The surface this antibody covers is made of two helical stretches and the loops beside them, with acidic, basic and nonpolar side chains lying close together. It belongs to a NIL domain-containing protein from Lactobacillales, and the sequence may be just one domain of that protein.

Target: ALVHNLKDNEVFARLSYVGYTTDEPLIAGLFRDFNVTANILYGNIEILQETPVGSLLVILSGESAQLKAALGTLRDHHVTVELIKGGQSL

Starting antibody Fv, heavy and light variable domains: VH: EVQLQQSGAELVKPGASVKLSCTASGFKIKSNAIHWVKQRPEQGLEWIGRIDPRNGKIKYDPKFQGKATITADTSSNSAYLQLSSLTSEDTAVYYCSRELGRNFLDYWGQGTLVTVSA VL: DIQMTQSPSSLSASLGGKVTITCKASQDVDVRVAWYQHKPGKGPRLLIHYALSLRPGIPSRFSGSGSGRDYSFSISNLEPEDIATYYCLQAYSPPTFGGGTKLEIK

The two are predicted to dock like this:
């Protein structure tokens, strides 16, 4: 439902955590550092030996250049970002 | 609050070695890479290398291979830079810095002046 | 290694004015650029990363832009505390700095 009516400033993405240890509050940091909000639609993240593994389905909202920077910082922390809908220029 | 406290100024003779320290507070180095950067008098900033205590990986700029040795001690929350076979070219201020994402550097220590003089 | 060519090496400008500093990378760095303010006796201060993203607590009169190989950094409404040396950095490995720009207020 929400992904069928994506706004111009929104992208639907899968964020996959691949077993890399981090103390960084990555989702909270998106708003703090880039004014990008994340609406978590579904997720399954397990912590194995202090290492997050799994994925989240999210709608990310923000200004286009800030979205690009936010996705860059997620990748810098070893989160795989798969754009499912929207964000063609990212 | 995040801080990096560096050891005090050093006056050393050519040919000697020196070990500089960088102690973190407000974050744990076991989960954050630490970088070292050199600045000679009236010169720009020059990256030396980094250590990632999570996996023990260390990377150096080729210009510092053999000159610099970067280590960390997670129990003291500290990183170290050792400089060997000192020459006048090593006279500089040395900074440590915390990595924000890959190779972006957000918090820096105050710098340690090393003076190499006969 | 990727080289960052920063221009100009020095600037003199009036209070309340605007200055622009540029960095050109030897190859495409895909907005992996940061800008630092450095004052004597202190460590550098990160102002901007990802070419345009202002760090928390940095005044909005600082700005950055660019893409590919070409990046710009601007300070508007210059204030006395802006007297410093400014550096760009590209964040691929190994990270490299521009040569710096010394800003003076006349």
């Amino acid at each position: 439902a929400l992904v069928h009516n994506l706004k111009d400033n929104e992208v639907f993405a899968r964020l996959s955590y691949v077993g890399y240890t981090t103390d960084e509050p990555l989702i909270a940091g998106l708003f703090r550092d880039f004014n990008v909000t994340a609406n978590i639609l579904y997720g399954n993240i397990e912590i194995l030996q202090e290492t997050p593994v799994g994925s989240l389905l999210v709608i990310l909202s923000g200004e286009s250049a800030q979205l690009k920077a936010a996705l860059g910082t997620l990748r810098d922390h070893h989160v795989t970002v798969e754009l499912i809908k929207g964000g063609q220029s990212l | 609050e995040v801080q990096l406290q560096q050891s005090g100024a050093e006056l050393v003779k050519p040919g000697a070695s020196v070990k500089l320290s960088c102690t973190a507070s407000g974050f744990k180095i076991k989960s954050n890479a630490i970088h070292w950067v050199k600045q000679r008098p009236e010169q720009g900033l020059e990256w030396i290398g980094r250590i990632d205590p999570r996996n023990g990986k260390i990377k150096y700029d080729p210009k510092f291979q053999g000159k610099a040795t970067i280590t960390a001690d997670t129990s003291s929350n500290s990183a170290y830079l050792q400089l060997s076979s000192l020459t006048s070219e090593d006279t500089a201020v040395y900074y440590c810095s915390r990595e924000l994402g890959r190779n972006f550097l957000d918090y820096w220590g105050q710098g340690t002046l090393v003076t190499v003089s006969a | 290694d990727i080289q960052m060519t920063q221009s100009p090496s020095s600037l003199s400008a009036s209070l309340g004015g605007k200055v622009t500093i540029t960095c050109k990378a030897s190859q495409d760095v895909d907005v992996r650029v940061a800008w630092y303010q450095h004052k004597p006796g202190k460590g550098p201060r990160l102002l901007i990363h990802y070419a345009l993203s202002l760090r928390p607590g940095i005044p909005s009169r600082f700005s950055g832009s660019g893409s590919g190989r070409d990046y710009s950094f601007s300070i508007s409404n210059l204030e006395p505390e802006d007297i410093a040396t400014y550096y760009c950095l590209q964040a691929y490995s190994p990270p490299t700095f521009g040569g710096g720009t010394k800003l003076e207020i006349k």

Residues are numbered sequentially along each chain, not by an antibody scheme. All structures and effects described here come from computation, and none has been measured in an experiment. Each design is compared with the baseline, the best design up to that point, which at first is the starting antibody.

What happens when heavy S31F, in CDR-H1, is combined with light Y50R, in CDR-L2? The pair is predicted to impair binding. Heavy S31 only grazes target D23, whereas light Y50 lies against target A69, G72 and T73 and hydrogen bonds to D76 and the backbone of G72 and T73. The variant cannot be placed reliably on the target. Losing the tyrosine is a plausible cause, but this design cannot separate the two mutations.

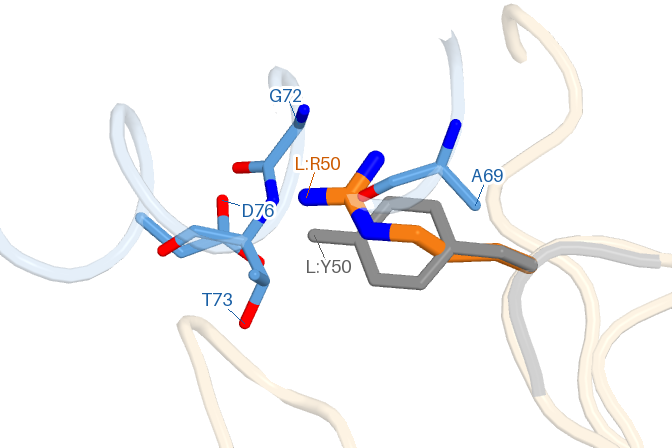
Light Y50R laid onto the earlier pose beside target A69, G72, T73 and D76, with the old side chain gray, the new one orange and target residues blue. In every panel, a dashed line is a polar contact in that particular model; the text goes by what most predictions agree on, which may be fewer bonds.

How about light V31I in CDR-L1 together with light S53A in CDR-L2? Predicted binding is improved. Valine rests on target K68, and the slightly larger isoleucine reaches A69 as well. Alanine gives up the serine's hydrogen bond to target Q66 but stays against F34. A closer nonpolar fit may explain the gain, though neither mutation can take the credit alone. Both go into the baseline.

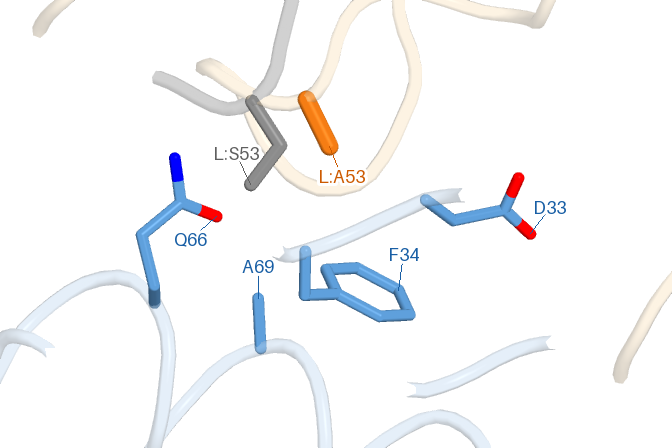
Light S53A with target D33, F34, Q66 and A69.

What does light H49L do, in the framework just before CDR-L2? It is expected to hurt. In the baseline, the histidine makes only glancing contact with target F34, and with leucine no dependable pose emerges. So faint a contact does not explain the loss.

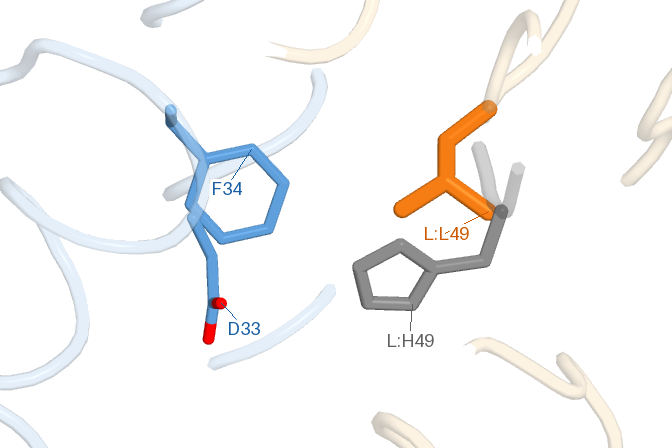
Light H49L near target D33 and F34.

What if CDR-H3 gains a side chain through heavy G101K? This is predicted to weaken binding sharply. The glycine brushes target D76 and H77, and the lysine variant has no convincing pose. A positive charge near an aspartate looks attractive, but there may be no room for it, or the loop may need glycine's backbone flexibility.

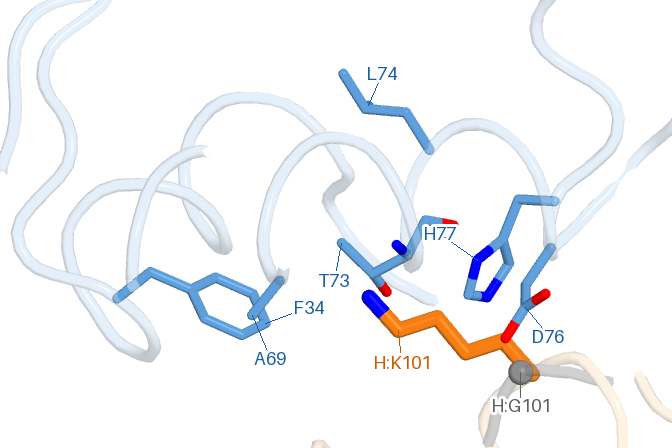
Heavy G101K laid onto the earlier pose, near target T73, D76 and H77.

Does light L52M, in CDR-L2, make a difference? Predicted binding is essentially unchanged. Leucine and methionine both sit against target A65 and Q66, so either nonpolar side chain seems to serve. The baseline keeps leucine.

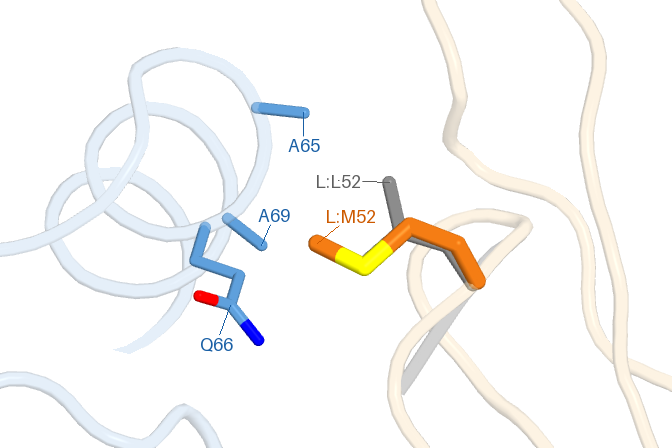
Light L52M beside target A65, Q66 and A69.

How does heavy R102H fare in CDR-H3? It is predicted to be strongly deleterious. The arginine lies against target D76 and hydrogen bonds to it through the backbone, while the histidine variant cannot be positioned with confidence. A short, mostly neutral ring may be a poor substitute for a long positive side chain next to this aspartate.

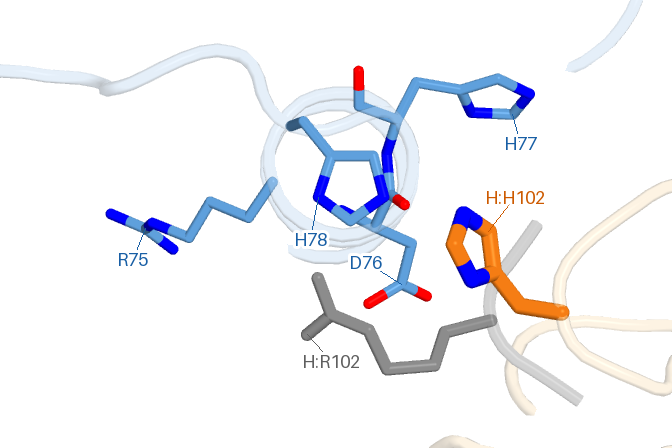
Heavy R102H with target R75, D76, H77 and H78.

And heavy R102Q, at the same position? Predicted binding is greatly reduced, again without a trustworthy pose. Glutamine is flexible and polar, and it retains the backbone groups needed for a hydrogen bond like the one to target D76. Together, the two substitutions suggest that arginine's length or charge matters.

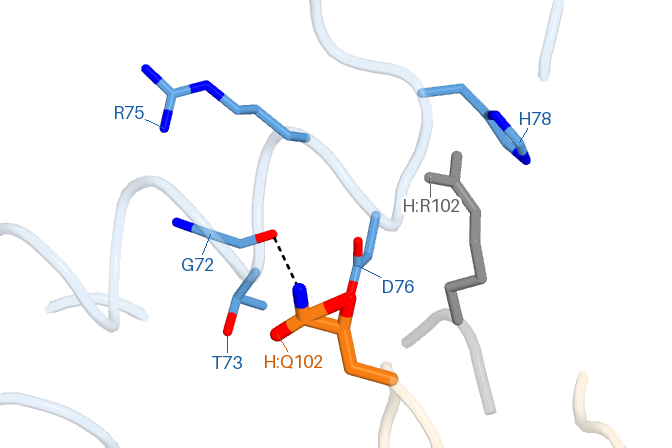
Heavy R102Q near target T73, R75 and D76.

What about heavy R98H, at the base of CDR-H3? The mutation is predicted to impair binding. Arginine only skims target E24, and histidine makes no lasting target contact, yet the whole antibody shifts. Light H49, L54 and P56 pick up contacts with target A69, Q66 and D33, respectively. Meanwhile, light D30 loses its salt bridge to target K68, light Y50 its packing on T73, and light L52 its packing on Q66. The new contacts apparently do not make up for the old ones.

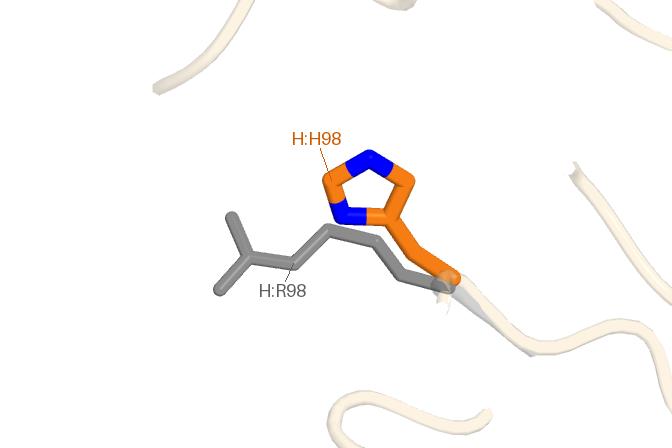
Heavy R98H with the old binder laid onto the new pose and no target residue close enough to draw.

What is the effect of light R32L in CDR-L1? It is expected to hurt badly. This arginine forms a salt bridge with target D76, and without it the complex has no credible pose. Leucine cannot pair with a carboxylate, which probably accounts for the loss.

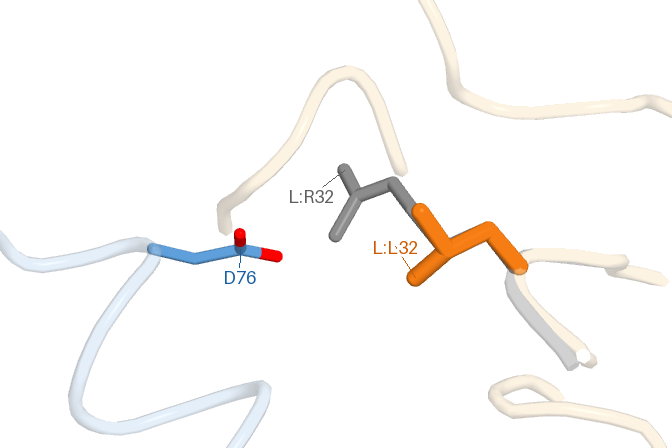
Light R32L laid onto the earlier pose, next to target D76.

How does light Y50M compare with the baseline? Predicted binding is much reduced. Here the tyrosine fits against target F34, A69, G72 and T73, with hydrogen bonds to D76 and the backbone of G72 and T73. The methionine variant finds no settled position, plausibly because it supplies neither a flat ring nor a hydroxyl.

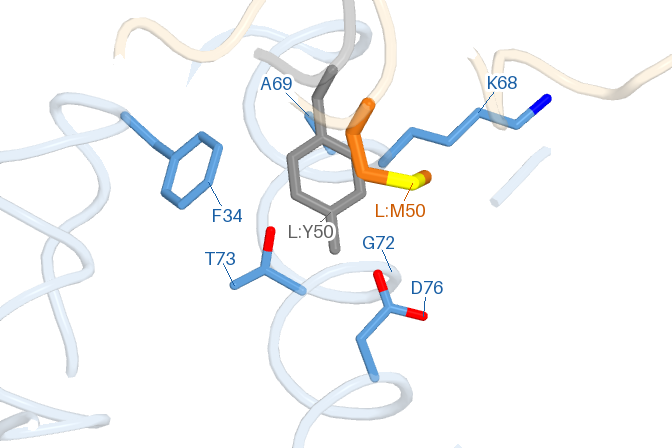
Light Y50M among target F34, A69, G72, T73 and D76.

What follows from light R55L in CDR-L2? The mutation is predicted to weaken binding substantially. The arginine forms a salt bridge with target D33 while sitting close to the like charge of target R32. Leucine removes both the attraction and the repulsion, and leaves the pose uncertain. The salt bridge seems to be worth more than the repulsion costs.

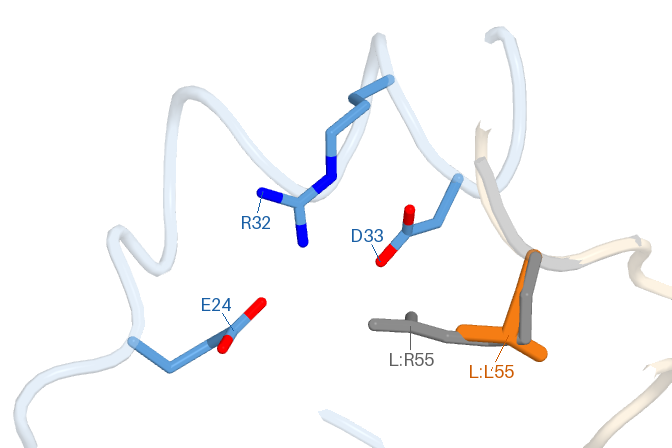
Light R55L laid onto the earlier pose, near target E24, R32 and D33.

What about the conservative swap light Y50F? It is predicted to impair binding severely. Phenylalanine keeps the ring that lies against the target helix, yet the variant yields no reliable pose. Since only the hydroxyl is removed, hydrogen bonding around target T73 and D76 is probably central to what tyrosine does here.

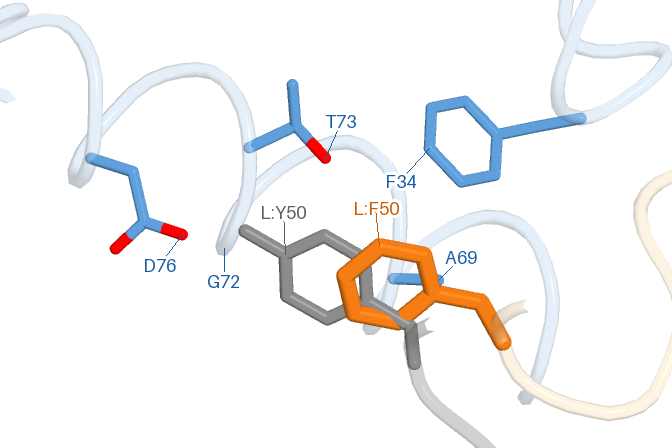
Light Y50F with target F34, A69, G72, T73 and D76.

What does a small polar residue do in heavy R98T? It is predicted to be deleterious. The faint contact with target E24 disappears, threonine has no steady partner, and the pose moves. Heavy R102 leaves target D76 for salt bridges with E24 and D33, which also brings it near the positive target R32. Light D30 again loses target K68. Because both histidine and threonine shift the pose, heavy R98 may work indirectly, by supporting the shape of CDR-H3.

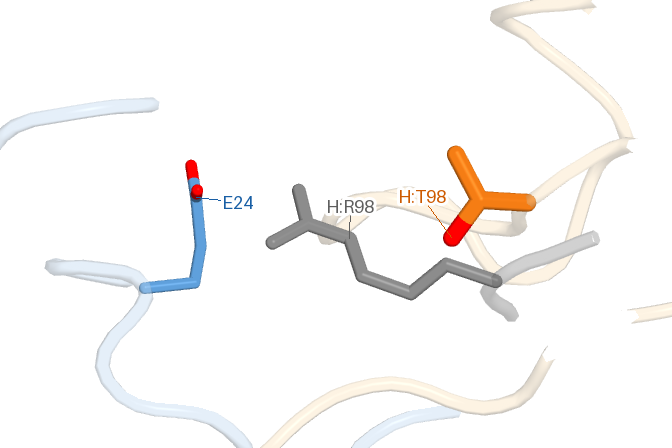
Heavy R98T with target E24.

How does light Y50K turn out? Predicted binding is far weaker, and no clear pose is found. Lysine could in principle pair with target D76, but it lacks the ring that covers F34, A69, G72 and T73. With the methionine and phenylalanine results, this suggests that the site needs tyrosine's particular combination of shape and hydrogen bonding.

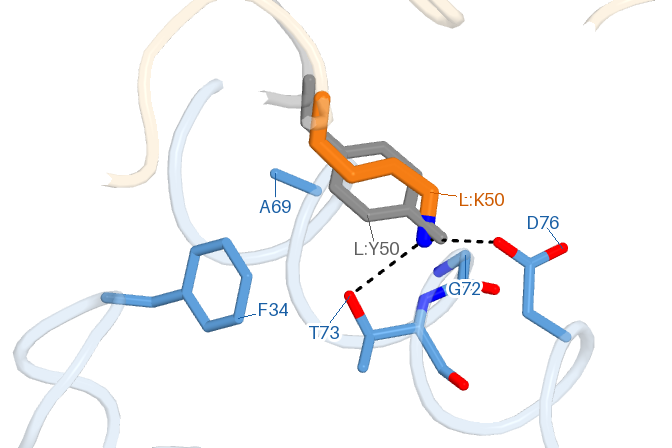
Light Y50K beside target F34, A69, G72, T73 and D76.

What happens with a larger side chain in CDR-L1, as in light I31F? It is expected to hurt. Isoleucine touches target K68 and A69, while phenylalanine keeps only K68, and light L52 also comes away from target Q66. The rigid ring may fit this part of the helix less well than a compact, branched side chain.

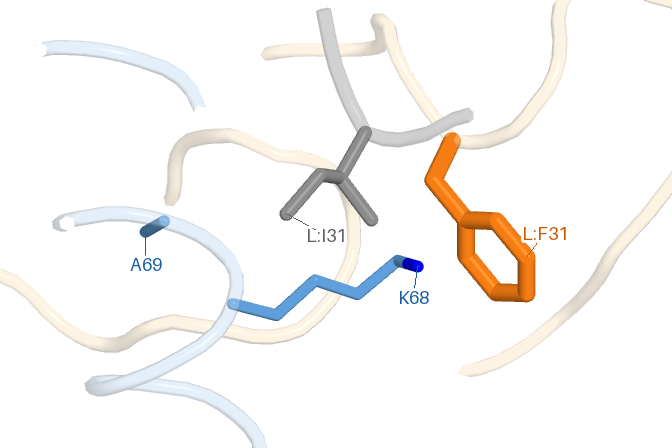
Light I31F next to target K68 and A69.

And if CDR-L2 carries light R55Y? Predicted binding is greatly reduced. Tyrosine can donate a hydrogen bond but cannot reproduce the salt bridge to target D33, and the pose is again unresolved. Like leucine, it points to a need for positive charge here.

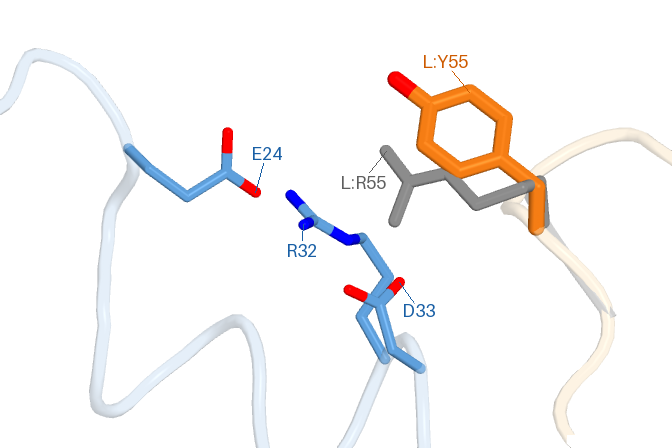
Light R55Y laid onto the earlier pose, with target E24, R32 and D33.

What does heavy L100Y do in CDR-H3? It is predicted to strengthen binding. Leucine engages the target only through a backbone hydrogen bond to H77. Tyrosine instead lies against target E24 and H77 and hydrogen bonds to T73, so its ring and polar tip seem to suit this polar patch. Nearby, light Y50 gains packing on target D76 but loses its hydrogen bonds to the backbone of G72 and T73, and heavy R102 loses its backbone hydrogen bond to D76. Those particular bonds therefore appear dispensable in this setting. The mutation joins the baseline.

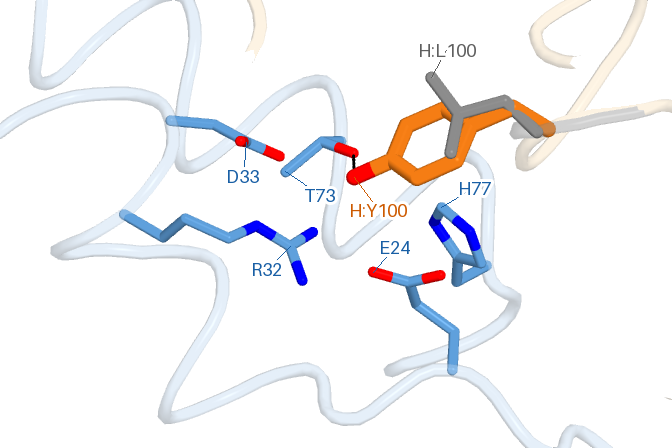
Heavy L100Y among target E24, T73 and H77.

How does heavy N32R fare in CDR-H1? It is predicted to be beneficial. Asparagine hydrogen bonds to target D23, whereas arginine forms salt bridges with both D23 and E24, and neighboring heavy S31 now settles against D23. A long positive side chain appears well matched to these adjacent acids. This mutation is carried forward too.

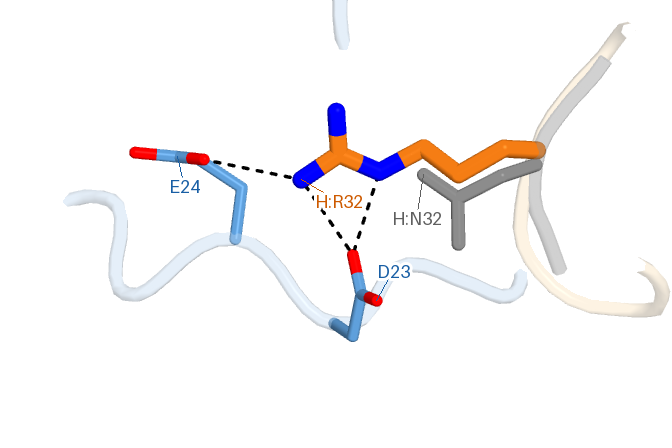
Heavy N32R with target D23 and E24.

The best design overall combines light V31I and S53A with heavy L100Y and N32R. Its predicted binding is much better than that of the starting antibody, although the modeled interface is only moderately confident.

Final design: VH: EVQLQQSGAELVKPGASVKLSCTASGFKIKSRAIHWVKQRPEQGLEWIGRIDPRNGKIKYDPKFQGKATITADTSSNSAYLQLSSLTSEDTAVYYCSREYGRNFLDYWGQGTLVTVSA VL: DIQMTQSPSSLSASLGGKVTITCKASQDVDIRVAWYQHKPGKGPRLLIHYALALRPGIPSRFSGSGSGRDYSFSISNLEPEDIATYYCLQAYSPPTFGGGTKLEIK

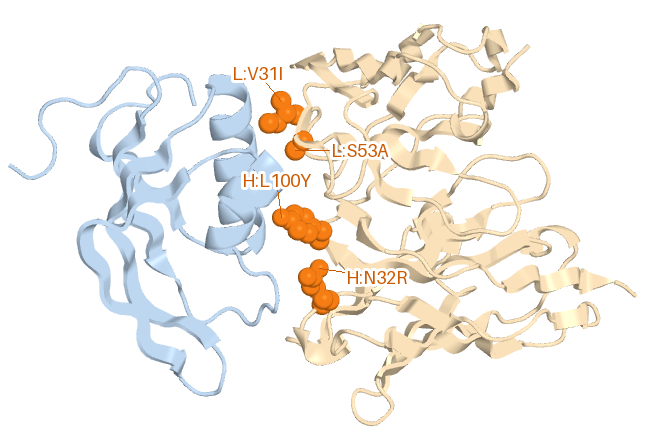
The final complex, with the target pale blue, the binder pale orange and side chains that differ from the start shown as orange spheres.

So what does this target want from a binder? The predictions favor positive charge facing its acidic residues: light R32 and heavy R102 at target D76, light R55 at D33, and heavy R32 at D23 and E24. They favor tyrosine, hydroxyl included, at light 50 and heavy 100, where rings cover the surface and hydrogen bonds reach target T73 and, from light Y50, D76. Around target F34 and A65 to A69, modest nonpolar side chains fit, with isoleucine at light 31, leucine or methionine at light 52, and alanine at light 53, the last tested only alongside light V31I. Light D30 pairs with target K68, heavy K30 with E50, and heavy R54 contacts Y20 and T21, though these binder positions are untested.

The predictions argue against neutralizing the arginines that face target D76 and D33, replacing light Y50, or putting a bulky ring at light 31 or a lysine at heavy 101. They also favor keeping heavy R98 and light H49, which seem to matter more than their slight target contacts suggest.